# Side-chain swaps in an antibody Fv against a DUF1292 protein

The target is the DUF1292 domain-containing protein of Negativicoccus succinicivorans.

Target sequence: MNDTEVKERLAELGVVETEAEDEVLLVQDFADGRYAVITDSEGRAPETFAEELYWTLYADDGEFLWTVTIQDGAALADLLAAGAGDEDLITRMSDLRAKNTEEFLNRQ

Starting Fv, numbered sequentially along each chain: VH: QVQLVQSGAEVKKPGASVKVSCKASGYSFTKYFIHWVRQAPGQGLEWMGYIKPNNGGTSYHQNFKDRVTMTRDTSISTAYMELSRLRSDDTAVYYCARALNRQTPKSALAIWGQGTTVTVSS VL: DIVMSQSPSSLSASVGDRVTITCKSSQSLFDIIFGQNLLAWYQQKPGKSPKLLIYWASKRKSGVPDRFSGSGSGTDFTLTISSLQPEDFATYYCQQTYGDYTFGQGTKLEIK

Predicted complex (target, then binder):
Amino acid sequence: MNDTEVKERLAELGVVETEAEDEVLLVQDFADGRYAVITDSEGRAPETFAEELYWTLYADDGEFLWTVTIQDGAALADLLAAGAGDEDLITRMSDLRAKNTEEFLNRQ
Amino acid sequence: QVQLVQSGAEVKKPGASVKVSCKASGYSFTKYFIHWVRQAPGQGLEWMGYIKPNNGGTSYHQNFKDRVTMTRDTSISTAYMELSRLRSDDTAVYYCARALNRQTPKSALAIWGQGTTVTVSS
Amino acid sequence: DIVMSQSPSSLSASVGDRVTITCKSSQSLFDIIFGQNLLAWYQQKPGKSPKLLIYWASKRKSGVPDRFSGSGSGTDFTLTISSLQPEDFATYYCQQTYGDYTFGQGTKLEIK
């Protein structure tokens, strides 16, 4: 799946490209006011979806909650497609974060 | 394009206060924490604290907690660090630095100001 | 405070050399919220501001040459310059961002 196909799929799944001041952001809003931002490892909108992405959850007032590493854009799209509503999706992301942590520690 | 420009050099006497400014440009000021780091002549880097420009919340290192105040003015995209009750060992270059990641604690420091030399002598 | 210990304090090297600088922390820097080791490396030339090279122990900041790499985990970390260039003579600092953001004392890299 190329970058164009990934972007289209993410847009269908509710990821919105938003301009805020001088920055372009990939944002996913939740009903309770929380939101997620999808970035590269430097906190910028990804230039490619073939590399690791970072899904970061914020409170409605913009306070950082947590972040999770996603293998690539296709994996992100699959996670979004599997979610059955906001809380299920956020739980799946939290479960992935726990799995990533376990795998990292096992490699040490 | 993305930059932090600090106020000019200061010469102070012991017991005085200094207020250093840090003007941000080229990015969304409220979306990144601003940290302050100092470096005494010939010495290493010493973290002082940060401010969250969106709400003014701060975190100070224990060594400075009683003497430092960090503030900001979002209307002019400027952060400030004020250090009171100056001593000669506060002589240093003071840097502001922006966090790498937006609205995130525990971040590395990606964009640095040019530094402000503060000299404290009697 | 989390204490950051760098070694060596200084070293002399020639252009083309491979150099390594180590950094040890008094406690683990792995953060379960981020899933990363919260260790950064900076380069500082005389009279200039520090420049971020590496974050999360091993991620190279965009624009930093490939010859710079970071490795390590937990408490033991290494910055490697694979083929030293004339512009690499500087002082290098590690920093933990896990707790109180303390820096190592620095490693001065000089031309032999």
């Amino acid at each position: 799946m190329n970058d164009t196909e990934v972007k289209e799929r993410l847009a269908e799944l509710g990821v919105v490209e938003t301009e805020a001041e001088d920055e372009v952001l990939l944002v996913q809003d939740f009903a309770d006011g929380r939101y997620a931002v999808i970035t590269d490892s430097e906190g910028r909108a990804p230039e490619t979806f073939a590399e690791e992405l970072y899904w970061t959850l914020y409170a409605d007032d913009g306070e950082f909650l947590w972040t999770v590493t996603i293998q690539d854009g296709a994996a992100l799209a699959d996670l979004l497609a599997a979610g059955a509503g906001d809380e299920d999706l956020i739980t799946r992301m939290s479960d992935l974060r726990a799995k990533n942590t376990e795998e990292f520690l096992n490699r040490q | 394009q993305v930059q932090l420009v600090q106020s000019g050099a200061e010469v102070k006497k012991p017991g005085a206060s200094v207020k250093v400014s840090c003007k941000a440009s080229g990015y969304s000021f409220t979306k990144y924490f601003i940290h302050w780091v100092r470096q005494a002549p010939g010495q290493g880097l010493e973290w002082m604290g940060y401010i969250k420009p969106n709400n003014g919340g701060t975190s100070y290192h224990q060594n400075f907690k009683d003497r430092v105040t960090m503030t900001r003015d979002t209307s002019i995209s400027t952060a400030y660090m004020e250090l009171s009750r100056l001593r000669s060992d506060d002589t240093a270059v003071y840097y502001c630095a922006r966090a790498l990641n937006r609205q995130t604690p525990k971040s590395a420091l990606a964009i640095w100001g040019q530094g402000t030399t503060v000299t404290v002598s009697s | 405070d989390i204490v950051m210990s760098q070694s060596p304090s200084s070293l002399s090297a020639s252009v083309g050399d491979r150099v390594t600088i180590t950094c040890k922390s008094s406690q683990s820097l792995f953060d379960i919220i981020f899933g990363q080791n919260l260790l950064a490396w900076y380069q500082q030339k005389p009279g200039k501001s520090p420049k971020l090279l590496i974050y999360w122990a091993s991620k190279r900041k965009s624009g930093v040459p490939d010859r710079f790499s970071g490795s390590g985990s937990g408490t033991d970390f290494t910055l490697t310059i694979s083929s030293l260039q004339p512009e690499d003579f500087a002082t290098y600092y590690c920093q933990q961002t896990y707790g109180d953001y303390t820096f190592g004392q620095g490693t001065k890299l000089e031309i032999k």

Every structure and binding effect described here is predicted by computation, not measured.

## Light F34S

Light F34, in CDR-L1, rests against F64 in a target loop. Swapping it for serine is predicted to weaken binding greatly, so the starting design remains the incumbent, the best design so far and the parent of the next variant. The serine variant cannot be placed reliably on the target. A small hydroxyl side chain is probably a poor substitute in a contact between aromatic rings.

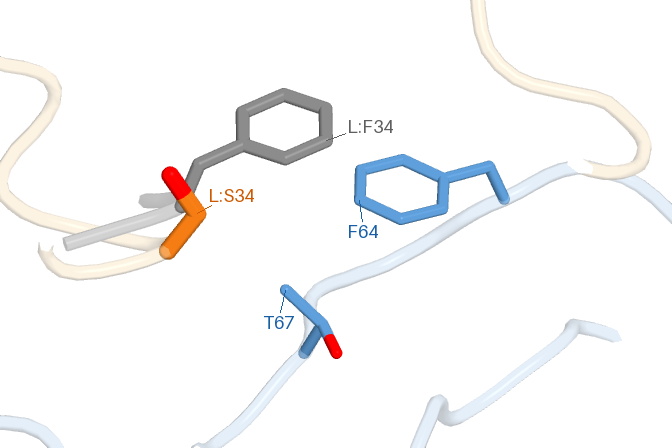
Light F34S is laid onto the incumbent's pose, with the old side chain gray, the new one orange and target F64 and T67 blue. In every panel, a dashed line is a polar contact in that particular model; the text follows the consensus of the predictions, so the two can differ.

## Heavy P105I/light F34V

Heavy P105, in CDR-H3, and light F34 both touch target F64. With branched aliphatic residues at both positions, the variant ranks far lower and has no dependable pose. Hydrophobic character alone seems insufficient around F64, although the two swaps cannot be judged separately.

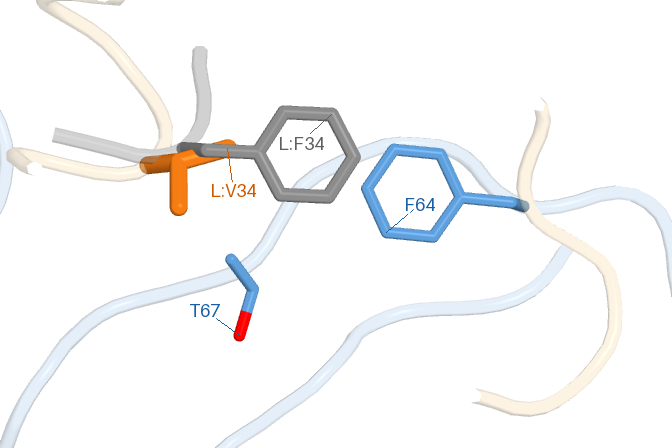
Light F34V is overlaid on the incumbent's pose beside target F64 and T67.

## Heavy Q103N/light F34M

Heavy Q103 lies against target Y58 and G62 and hydrogen-bonds to target Y35 and the G62 backbone. Here it becomes asparagine, while methionine replaces light F34 beside target F64. The pair comes out far behind in the prediction, with its contacts unresolved. The shorter amide may fail to reach its partners, and methionine lacks a flat ring face.

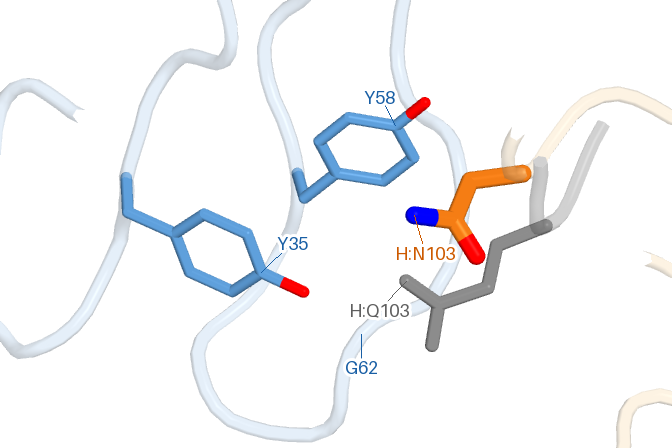
Heavy Q103N is shown with target Y35, Y58 and G62.

## Heavy N54S/P105L

Heavy N54, in CDR-H2, only grazes target D61 and E63, while heavy P105 meets target F64. Serine and leucine in their places are predicted to impair binding. No trustworthy pose emerges, so it is unclear whether the cost lies beside the acidic residues or in CDR-H3.

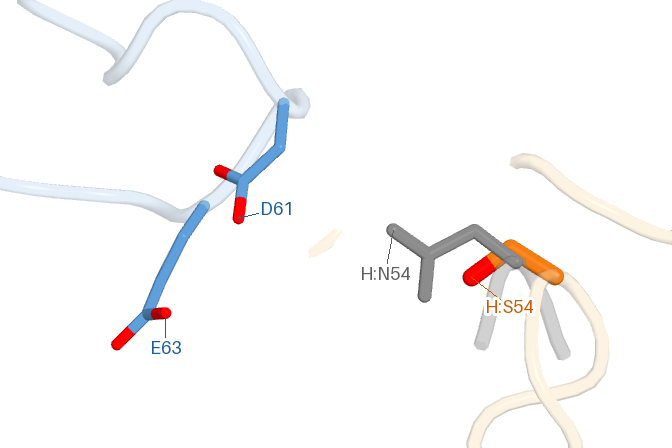
Heavy N54S appears near target D61 and E63.

## Heavy P105V

This variant changes only heavy P105, replacing its ring beside target F64 with valine. It ranks about level with the incumbent, which stays in place. Valine makes no persistent target contact, and light S62 loses its hydrogen bond to target R44. Neither that bond nor the proline contact appears essential.

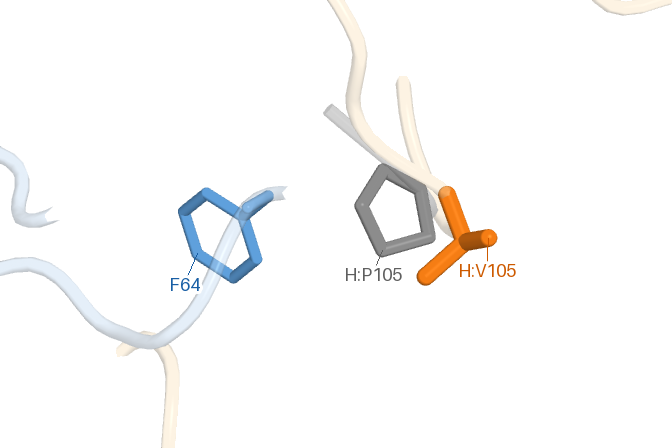
Heavy P105V is drawn with target F64.

## Light W56L/K61N

In CDR-L2, light W56 lies against target S41 and Y54, and light K61 both touches target E42 and forms a salt bridge with it. Swapping them for leucine and asparagine is predicted to impair binding severely. The variant's placement is uncertain. Loss of the broad indole surface, shortening of the side chain beside E42, or both could be responsible.

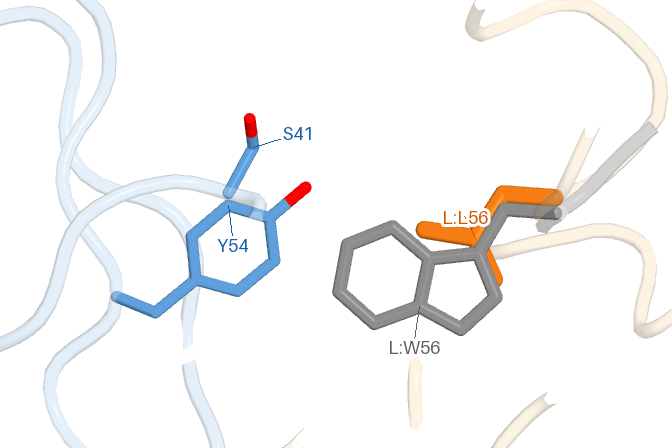
Light W56L is shown beside target S41 and Y54.

## Light W56R/K59Y

Arginine replaces light W56 at target S41 and Y54, and tyrosine replaces light K59, the salt-bridge partner of target E52. This variant ranks far below the incumbent and yields no credible pose. Arginine may imitate the indole poorly despite the acidic residues nearby, and tyrosine cannot supply a positive charge to E52.

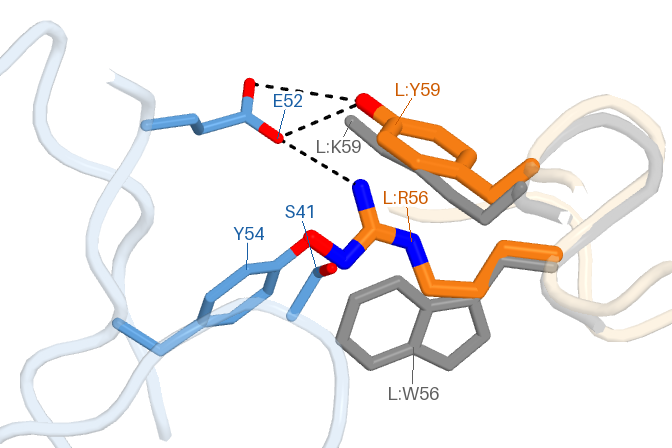
Light W56R/K59Y appears with target S41, E52 and Y54.

## Heavy P105F/light K61N

Heavy P105, next to target F64, becomes phenylalanine, and light K61, paired with target E42, becomes asparagine. The prediction puts the combination far behind, without a settled binding geometry. A bulky ring may fit badly where valine is tolerated, or asparagine may offer E42 too little surface.

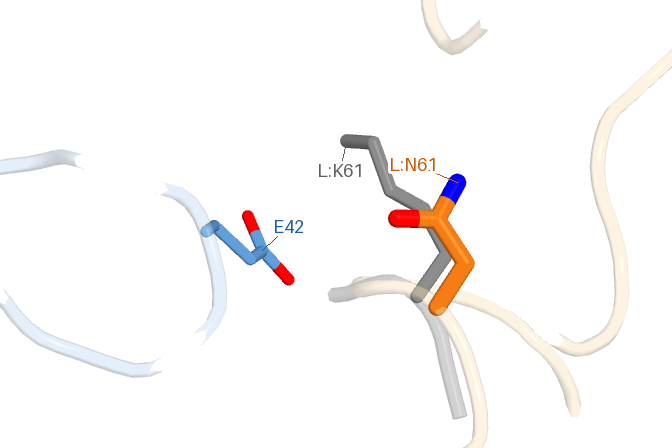
Light K61N is drawn next to target E42.

## Light F34M

Methionine now replaces light F34, the neighbor of target F64, with no accompanying swap. Predicted binding weakens sharply, and no reliable complex is obtained. This swap alone could therefore account for the result of heavy Q103N/light F34M. Since a sizeable nonpolar side chain fares poorly just as serine does, the position probably depends on the ring's shape.

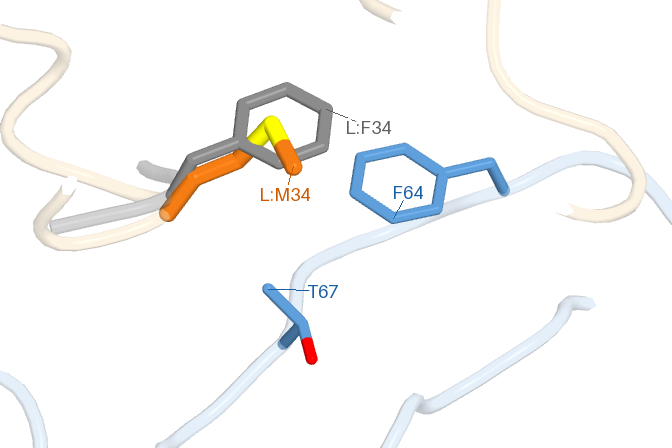
Light F34M is superimposed on the incumbent's pose near target F64 and T67.

## Heavy L100Y/light R60G

Heavy L100 presses against target E42, which light R60 only brushes. Tyrosine and glycine at these positions rank much lower, and the new contacts cannot be assigned. Tyrosine might crowd the target loop, while glycine removes a positive charge and might loosen CDR-L2.

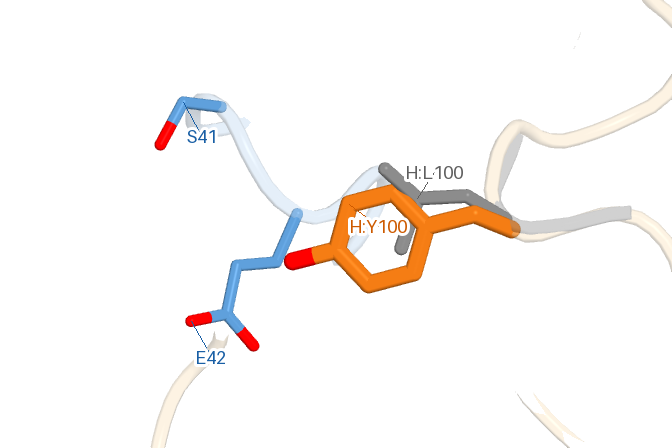
Heavy L100Y is shown with target S41 and E42.

## Heavy K31G

Heavy K31, in CDR-H1, has no lasting contact with the target. Swapping it for glycine is predicted to improve binding, and this variant becomes the incumbent. Glycine makes no lasting contact either. Elsewhere, heavy Q103 stops resting on target G62, and light S62 loses its hydrogen bond to target R44. The contacts do not explain the gain, though a change in the loop's preferred shape is possible.

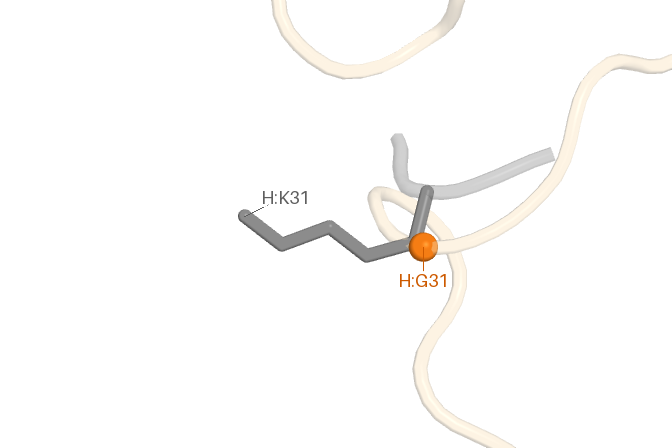
Heavy K31G is shown with no target residue near enough to draw.

## Heavy N101I/P105Y

Heavy N101 hydrogen-bonds to the backbone of target S41, and heavy P105 touches target F64. With isoleucine and tyrosine there, the variant comes out behind the new incumbent in the prediction. Neither new residue holds a steady target contact, and heavy N55 loses its hydrogen bond to target E63. Isoleucine has no polar side-chain group to offer the backbone, and the tyrosine ring apparently finds nothing to compensate.

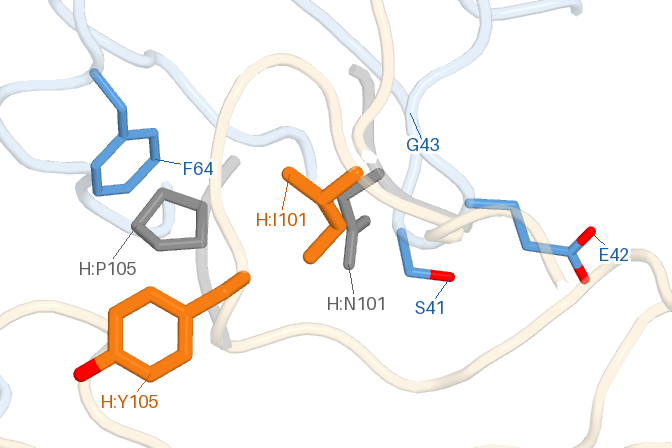
Heavy N101I/P105Y appears with target S41, E42, G43 and F64.

## Heavy T104L/light W56S

Leucine replaces heavy T104, another neighbor of target F64, and serine replaces light W56 against target S41 and Y54. The variant ranks far lower and cannot be positioned with confidence. Leucine, arginine and serine at light 56 all accompany large predicted losses, which suggests that the indole matters, although each comes with a second swap.

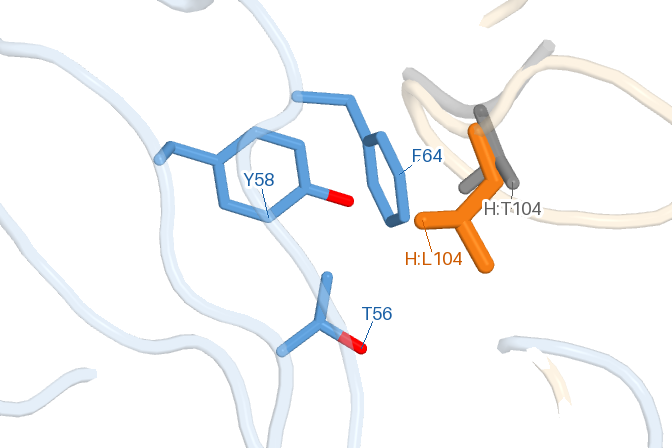
Heavy T104L is drawn among target T56, Y58 and F64.

## Light I32S/K61F

Light I32, which leans on T101 in a target helix, becomes serine, and light K61, salt-bridged to target E42, becomes phenylalanine. Together the swaps are predicted to strengthen binding, and both pass into the incumbent. Light S32 only skims target R97 and T101, while light F61 keeps the packing against E42 without the charge pair. The salt bridge thus seems dispensable here, perhaps because a ring can cover the glutamate's methylene groups as the lysine chain does. Neither swap can be credited alone.

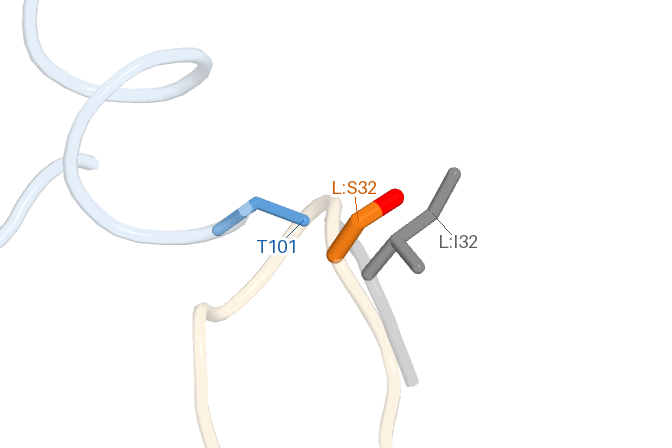
Light I32S is shown beside target T101.

## Light F34T/F61N

Light F34 sits against target F64, and the newly installed light F61 against target E42. Exchanging them for threonine and asparagine leaves the variant far behind in the prediction, with no secure pose. Both swaps trade an aromatic surface for a small polar group, and the single swaps at light 34 suggest that losing that ring could be enough.

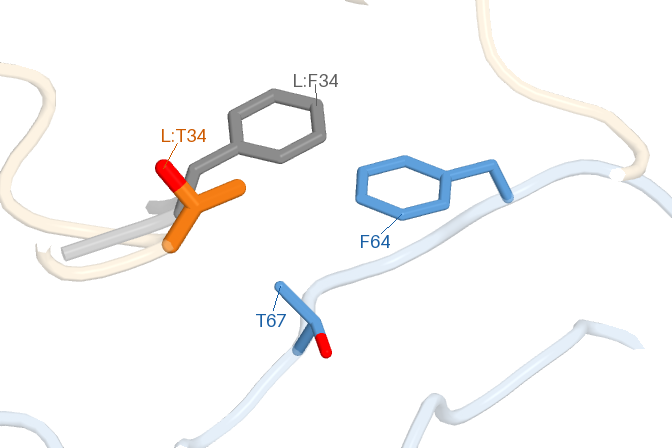
Light F34T is laid onto the incumbent's pose with target F64 and T67.

## Light F30H

In the incumbent, light F30 contacts T101 and F104 on the target helix. Histidine at this position is predicted to weaken binding greatly. Its contacts remain undefined, but the swap stands alone, so the loss belongs to it. The smaller, more polar ring probably matches this largely nonpolar patch poorly.

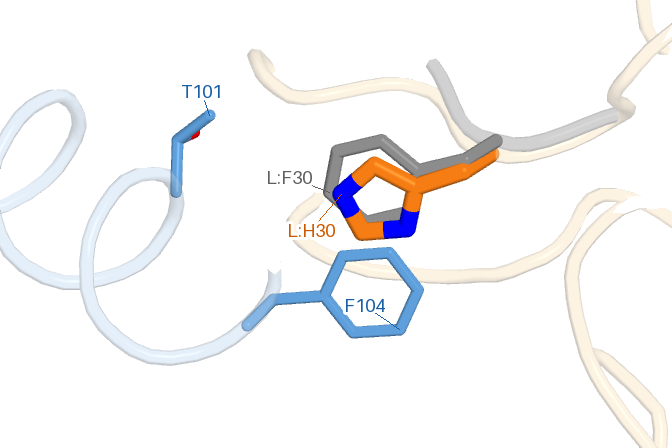
Light F30H is overlaid on the incumbent's pose beside target T101 and F104.

## Heavy A110D/light I33N

Heavy A110, in CDR-H3, makes no regular target contact, while light I33 nestles against target F64 and W66. With aspartate and asparagine in their places, the variant ranks far higher and becomes the incumbent.

Heavy D110 forms a salt bridge with target R44, which also gains a contact with heavy Y32 and a hydrogen bond to the backbone of heavy L100. Heavy R98 now lies close to R44 too, a meeting of like charges that the aspartate may offset. Light N33 still touches target W66, hydrogen-bonds to target R97 and makes a backbone-to-backbone hydrogen bond with T67 in a target strand. The bond from heavy N55 to target E63 is lost. Better polar pairing at either site, or both, plausibly explains the gain.

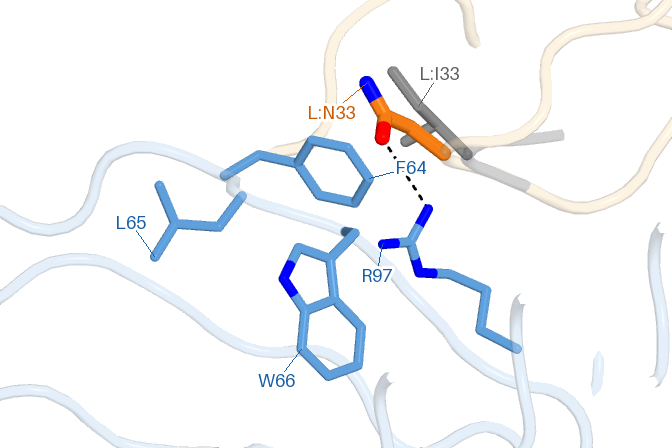
Light I33N appears with target F64, L65, W66 and R97.

## The design with heavy K31G/A110D and light I32S/I33N/K61F

The best design overall carries these five swaps. It ranks far higher than the start, and its interface is predicted with confidence.

Final Fv: VH: QVQLVQSGAEVKKPGASVKVSCKASGYSFTGYFIHWVRQAPGQGLEWMGYIKPNNGGTSYHQNFKDRVTMTRDTSISTAYMELSRLRSDDTAVYYCARALNRQTPKSALDIWGQGTTVTVSS VL: DIVMSQSPSSLSASVGDRVTITCKSSQSLFDSNFGQNLLAWYQQKPGKSPKLLIYWASKRFSGVPDRFSGSGSGTDFTLTISSLQPEDFATYYCQQTYGDYTFGQGTKLEIK

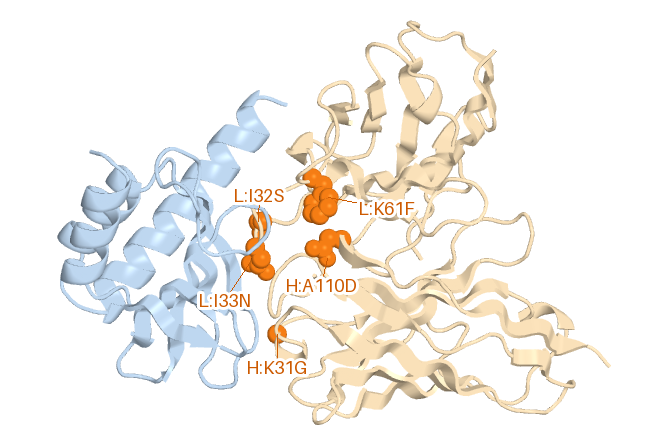
The whole final complex is shown with the target pale blue, the binder pale orange and the side chains that differ from the start as orange spheres.

## What this target wants from a binder

The predictions most clearly favor two phenylalanines in CDR-L1: light F34 against target F64 and T67, and light F30 against target T101, F104 and L105. They also favor keeping light W56 at target S41 and Y54, though that evidence comes from paired swaps. Beside target E42, light 61 accommodates lysine or phenylalanine, and the best design has phenylalanine.

Around these rings, the predictions favor polar groups with specific partners. Aspartate at heavy 110, facing target R44, is favored together with asparagine at light 33, facing target T67 and R97. Glycine is preferred to lysine at heavy 31, and serine at light 32 is favored in company with light F61. The modelled interface also retains salt bridges from heavy R102, heavy K52 and light K59 to target E23, E63 and E52, respectively, although no single swap tests them.

The predictions argue against serine or methionine at light 34 and histidine at light 30. With less certainty, because the swaps come in pairs, they disfavor valine or threonine at light 34, asparagine at light 61, and residues larger than valine at heavy 105.